# Mutational analysis of a nanobody against a MarR-family regulator

The nanobody covers a helical surface of its target, a transcriptional regulator of the MarR family. This surface combines nonpolar alanine, leucine and tryptophan side chains with histidine, serine and several charged residues. All structures and effects on binding reported here come from computation, not experiment.

Target sequence: MAACACSSIRKAARAVTELYDGILKPSGLRVTQFALLHVLASAGSTTITRLGQILVIDRTTMTRNLKPLVNQGLITIEAGQDQRTRVVTLTPSGREALAKALPLWEKAQTRVVEGLGRQRWSTLLADLSAVMALARLE

Starting nanobody sequence: EVQLVESGGGQVETGGSLRLSCQASGSISSYPFLAWFRQRPGKEREFVATIESKGNDTTYGSSVKGRFTISRDNAKSTVYLQMNSLKPEDTAVYYCYALKLFQYSWGQGTQVTVSS

Folding the sequences together gives this model.
């Protein structure tokens, strides 16, 4: 088993992503799309920059991920008050898609959280936060 | 985390009406996504209706659109579901749901039974 921190985290992320995508399949959403809609429903309309900060996704990747959701009519992107900002808004169809996916996402969430145990899950989240902070040190 | 308690369930004849209430333990004005879900016998929990924080945007599941109305009263910290023209297929446990960034709450549910 590799001791590399990067490899270990990437393997875990891929395995969990595949689990969530599998459970979410009846909704027609991948977990990355669900996360975008979830944040928009939770935070309301927001800029592409703010959305990327919340999800820890660079702008190029964010733009690529948003395009299919625009094409499906689940979100809109419009110029903000500052013509250089882009505001992302959840549509009624996007709200419906998110709502239909929520029970499936919670099934996946329950499998992971209860499978690991709530205390170990809480510790894991804290450790992941610490790793991200360490990655930012000069 | 907000606590949610549903009430107003019961037994009603086909074609009848019921009004469900969901009382929150704290302010719901900061919850931009409030919803009703239901779980029919032997089925997965399914979406019924959503309402955003200001009450302007509502969305309904196709099987209830035109018959059910979701509303909210932020001053009373209460979400409502008016259910009209009830059918036996509407028999389910109805759950209130509140979502705010990375925080969510479900109520315990209230039983609605529609007799034929």
């Amino acid at each position: 088993m590799a001791a590399c921190a990067c490899s270990s985290i990437r393997k875990a992320a891929r395995a969990v992503t595949e689990l969530y995508d599998g459970i979410l399949k009846p909704s027609g959403l991948r977990v990355t799309q669900f996360a975008l809609l979830h944040v928009l429903a939770s935070a309301g309309s927001t800029t592409i920059t703010r959305l990327g900060q919340i999800l820890v996704i660079d702008r190029t990747t964010m733009t690529r991920n948003l395009k299919p959701l625009v094409n499906q009519g689940l979100i809109t992107i419009e110029a903000g008050q500052d013509q250089r900002t882009r505001v992302v808004t959840l549509t009624p169809s996007g709200r419906e898609a998110l709502a239909k996916a929520l029970p499936l996402w919670e099934k996946a969430q329950t499998r992971v959280v209860e499978g690991l145990g709530r205390q170990r899950w809480s510790t894991l989240l804290a450790d992941l936060s610490a790793v991200m902070a360490l990655a930012r040190l000069e | 985390e907000v606590q949610l308690v549903e009430s107003g369930g019961g037994q009603v004849e086909t074609g009848g009406s019921l009004r469900l209430s969901c009382q929150a333990s704290g302010s719901i004005s900061s919850y931009p996504f409030l919803a009703w879900f239901r779980q029919r016998p032997g089925k997965e929990r399914e979406f019924v209706a959503t309402i955003e924080s200001k009450g302007n945007d509502t969305t309904y599941g196709s099987s209830v659109k035109g018959r059910f109305t979701i509303s909210r009263d932020n001053a009373k910290s209460t979400v409502y579901l008016q259910m009209n023209s009830l059918k036996p297929e509407d028999t389910a446990v109805y759950y209130c749901y509140a979502l705010k960034l990375f925080q969510y709450s479900w109520g315990q549910g209230t039983q609605v039974t529609v007799s034929s």

Numbering is sequential along each chain and follows no antibody scheme. Initially, the binder's CDR3 loop meets target H38, S42, I54, L102, W105 and E106, while its framework lies against the stretch from target E96 to K107. Each design is made from, and compared with, the best one so far, called the reference.

## 1. Y104L

The predicted interaction of the Y104L design loses strength against the starting reference. In CDR3, Y104 rests against target W105 and E106. The leucine design has no reliably modelled position on the target, so contacts cannot explain the loss. Tyrosine stays.

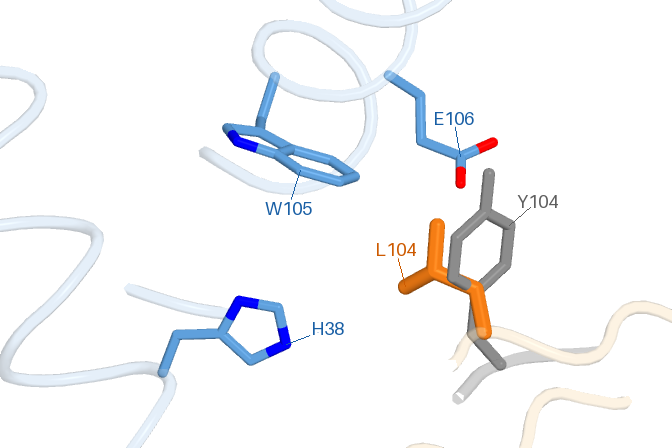
Y104L near target H38, W105 and E106, with the old side chain in gray, the new one in orange and target residues in blue. These views use one predicted model apiece and draw its polar contacts as dashes; a bond that most other predictions lack is treated as absent in the text.

## 2. L99M

After L99M, the binder is predicted to hold the target more tightly than the reference does. Both side chains at this CDR3 position lie against target H38. Methionine is longer, unbranched and more flexible, which may let it fit the histidine ring more closely. L99M is carried forward.

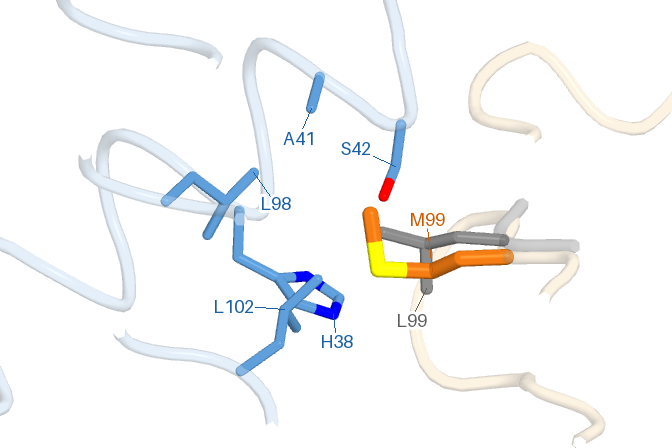
L99M with target H38, A41, S42, L98 and L102.

## 3. Y97S and Y104F

Versus the reference, the design with Y97S and Y104F is expected to be a far weaker binder. The two CDR3 tyrosines contact target L102 and W105, respectively, and the mutant's placement is uncertain. Serine removes a ring that covers leucine, whereas phenylalanine removes only a hydroxyl. Y97S is thus the likelier cause, although neither mutation is tested alone. Both are discarded.

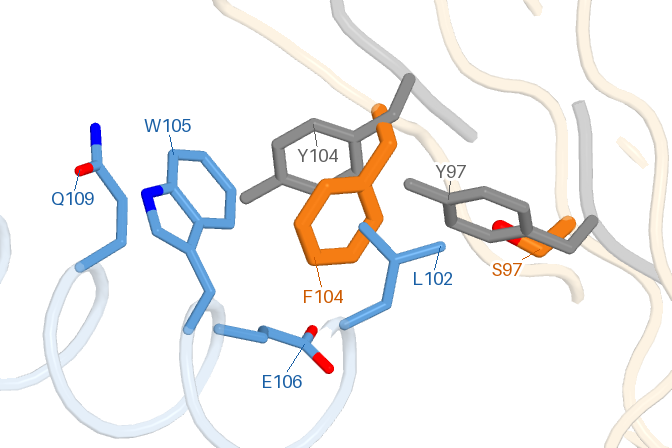
Y97S and Y104F with target L102, W105, E106 and Q109.

## 4. S30G and D57E

For S30G with D57E, the computed verdict is neutral. Position 30 in CDR1 makes no lasting target contact as serine or glycine. In CDR2, either acid at position 57 only grazes target R95. These marginal roles are consistent with the result, and the reference stands.

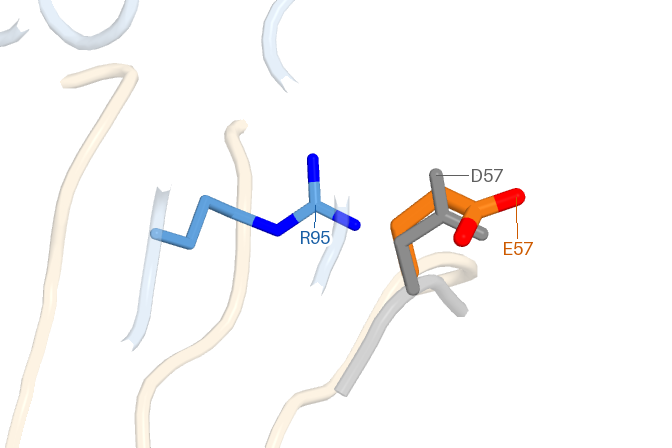
D57E beside target R95.

## 5. M99S

The modelled interaction of the M99S design is weaker than that of the reference. Methionine lies against target H38, which the short, polar serine scarcely reaches. Binder T50 gains packing against target R95, apparently without making up the loss. Position 99 seems to need nonpolar reach, and methionine stays.

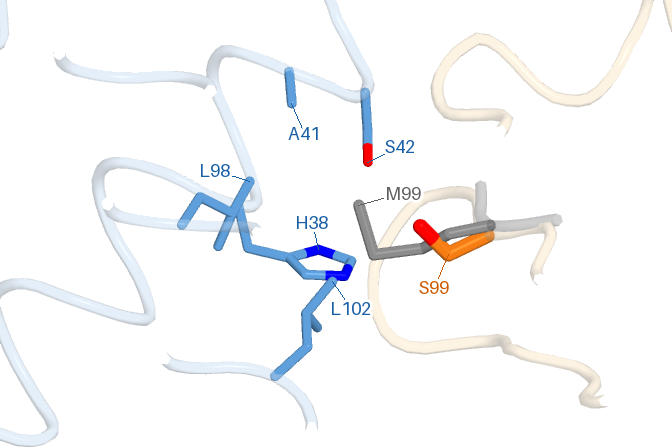
M99S with target H38, A41, S42, L98 and L102.

## 6. Y104M

With Y104M, the binder is predicted to hold on about as tightly as the reference. Methionine takes over the tyrosine's contact with target W105, suggesting that an aromatic ring is unnecessary here. The contacts do not reveal why methionine is tolerated while leucine, in the starting background, is not. The mutation is not retained.

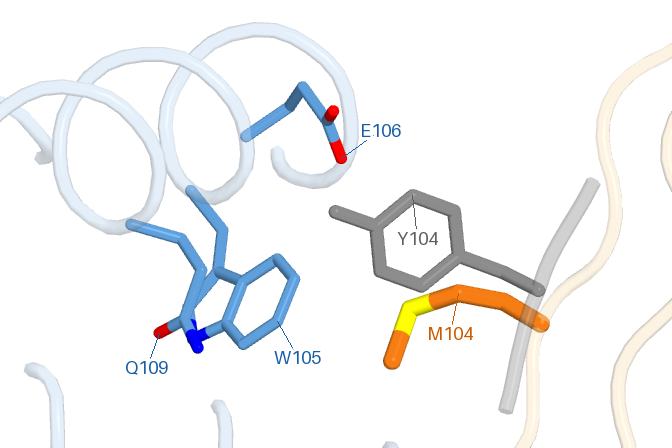
Y104M with target W105, E106 and Q109.

## 7. K54R and Y104G

Compared with the reference, the design with K54R and Y104G is predicted to be a far stronger binder. Neither lysine nor arginine at CDR2 position 54 touches the target consistently. Glycine at 104 gives up the contact with target W105, while binder F102 gains one with target L55.

Removing the bulky side chain and freeing the backbone may let CDR3 seat F102 better. This is an inference, and neither mutation can be credited separately. Both enter the reference.

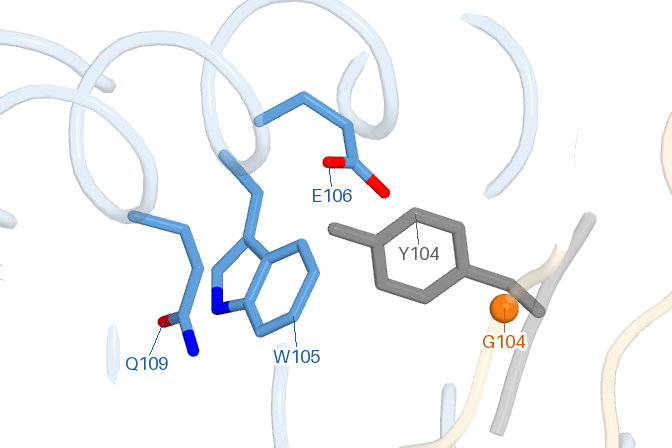
Y104G with target W105, E106 and Q109.

## 8. T50N and Y97R

For T50N with Y97R, the computed result is a large loss. In the reference, T50 of CDR2 brushes target R95 and A99, and binder Y97 covers target L102. The mutant cannot be placed with confidence. A charged arginine probably suits the leucine surface poorly, but T50N may also contribute. Neither is kept.

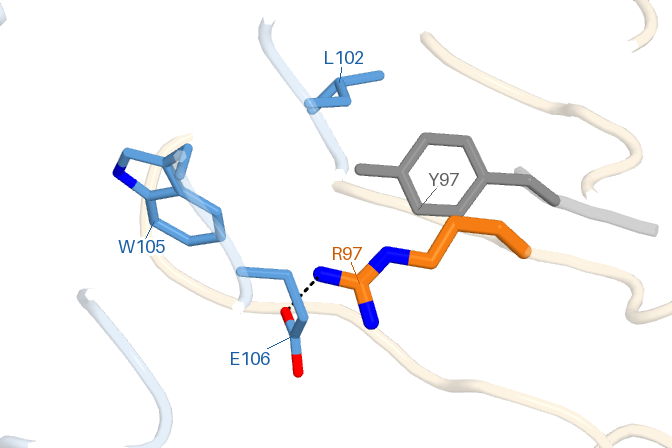
Y97R with target L102, W105 and E106.

## 9. D57E

The predicted interaction with D57E alone keeps the strength of the reference. Glutamate preserves the negative charge and adds a methylene group, yet its contact with target R95 remains as marginal as that of aspartate. This agrees with design 4, and D57 stays.

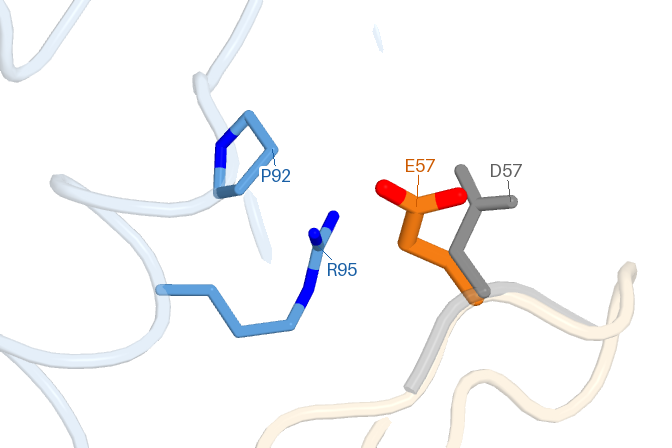
D57E with target P92 and R95.

## 10. E52D

After E52D, the binder is expected to hold the target more loosely than the reference does. E52 in CDR2 lies along target R95 and forms a salt bridge with it. Aspartate has the same charge but appears too short to maintain the pairing. Binder F102 also loses its contact with target L55, so the cost may extend beyond CDR2. E52 is retained.

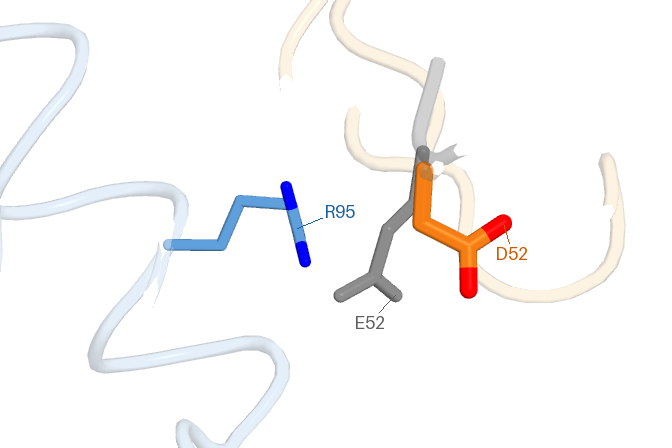
E52D beside target R95.

## 11. F102T

Versus the reference, F102T gives the weaker predicted binder. F102 in CDR3 nestles against target A35, H38, V39 and L55, with a backbone hydrogen bond to H38. Threonine only skims target H38 and S42, and is probably too small for this largely nonpolar patch.

Elsewhere, binder L101 loses its packing against target V39 and S42, and binder E52 loses its salt bridge to target R95. The ring may therefore help position the wider interface. Phenylalanine stays.

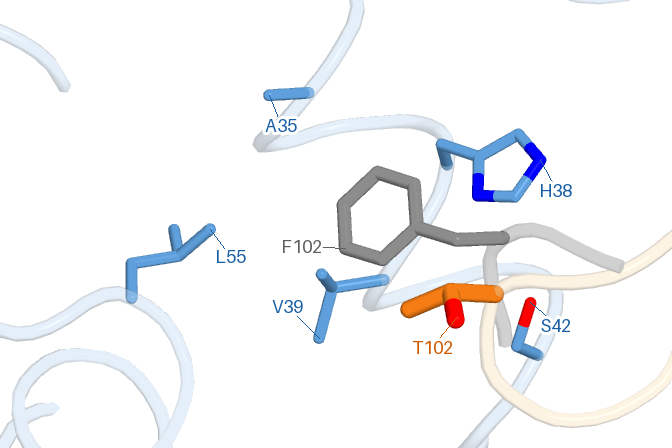
F102T with target A35, H38, V39, S42 and L55.

## 12. K100R

K100R is computed to be neutral. Lysine and arginine at this CDR3 position both make only glancing contact with target H38 and S42. The exchange preserves the positive charge and adds no interaction, and the reference is unchanged.

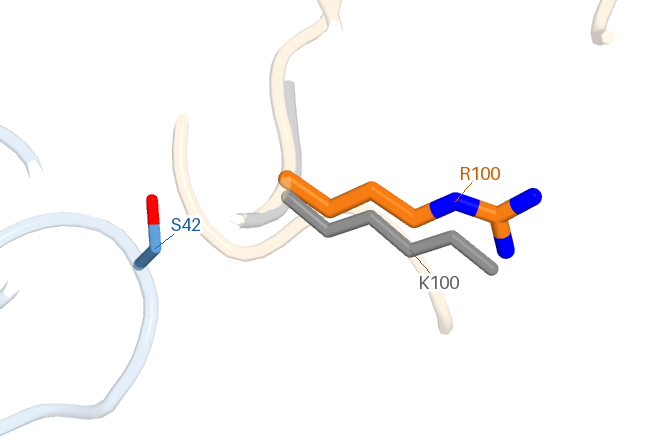
K100R beside target S42.

## 13. F33M

The modelled interaction of the F33M design gains strength over the reference. F33 in CDR1 sits against target L98, A99 and L102, whereas methionine retains just a light touch on L102. Meanwhile, binder F102 gains packing against target W105. A slimmer, more flexible side chain may allow CDR3 to settle better, outweighing the local loss. F33M is carried forward.

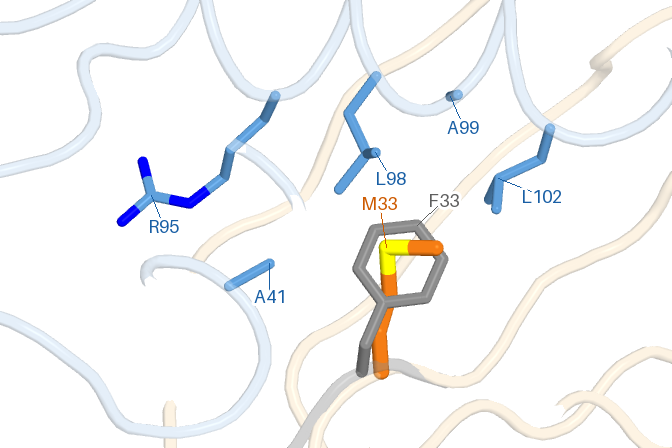
F33M with target A41, R95, L98, A99 and L102.

## 14. L101F

With L101F, the binder's predicted hold is looser than that of the reference. L101 in CDR3 contacts target V39 and S42, with a backbone hydrogen bond to S42. Phenylalanine preserves both S42 interactions but trades V39 for target A43, and binder F37 gains contact with target A99. The new contacts apparently do not replace the nonpolar fit of leucine against valine. Leucine stays.

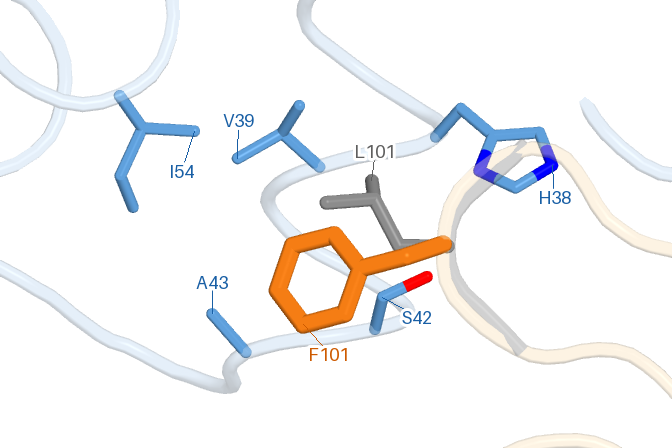
L101F with target H38, V39, S42, A43 and I54.

## 15. E52D

Against the reference that now carries M33, the E52D design is predicted to be about an equally good binder. The packing and salt bridge of E52 with target R95 disappear, and aspartate makes no stable contact. In this reference, binder D57 also pairs with R95, which may explain why the penalty seen in design 10 does not recur. The mutation is not adopted.

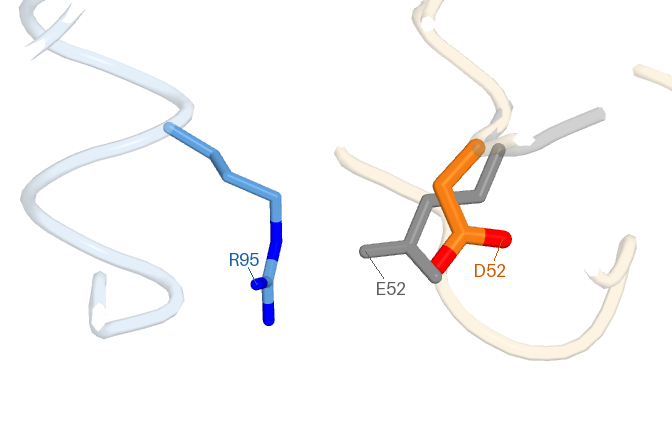
E52D next to target R95.

## 16. L101I

For L101I, the computed verdict is a loss. Isoleucine keeps leucine's contacts with target V39 and S42, including the backbone hydrogen bond, but neighbouring binder F102 no longer rests against target W105. Branching closer to the backbone may shift the loop enough to disturb that ring. Leucine is retained.

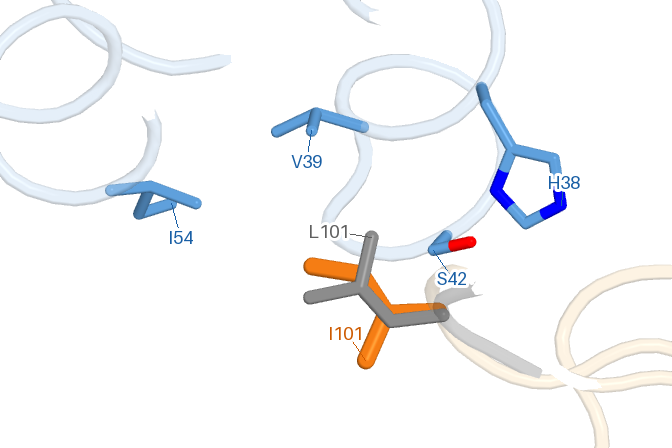
L101I with target H38, V39, S42 and I54.

## Final design and interface preferences

Design 13 is the best overall. It carries F33M, K54R, L99M and Y104G, has a confidently modelled interface, and is predicted to bind far better than the starting nanobody.

Final sequence: EVQLVESGGGQVETGGSLRLSCQASGSISSYPMLAWFRQRPGKEREFVATIESRGNDTTYGSSVKGRFTISRDNAKSTVYLQMNSLKPEDTAVYYCYAMKLFQGSWGQGTQVTVSS

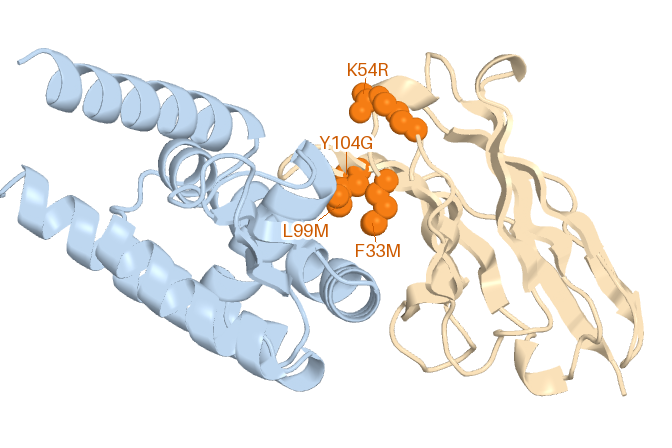
The whole final complex, with the target in pale blue, the binder in pale orange and side chains that differ from the start as orange spheres.

The predictions favor a nonpolar CDR3 face built around binder F102, whose ring reaches target A35, H38, V39, L55 and W105. Beside it, they favor leucine at 101 against target V39 and S42, and methionine at 99 against target H38, A41 and L102. Binder Y97 covers target L102 and hydrogen-bonds to E106. Both designs replacing it fare far worse, though each carries a second mutation.

Binder framework aromatics F37, F47 and W106 cover the stretch from target E96 to E106, and binder E44 pairs with target K107, although none of these is varied. Binder acids E52 and D57 complement target R95, with the longer glutamate preferred at 52 in one of two backgrounds.

More direct contact is not always preferred: M33, and G104 together with R54, give up local packing while F102 gains contacts. Conservative exchanges at 57 and 100 offer no predicted benefit. The predictions argue against small polar residues at 99 or 102, phenylalanine or isoleucine at 101, and probably the loss of the aromatic ring at 97.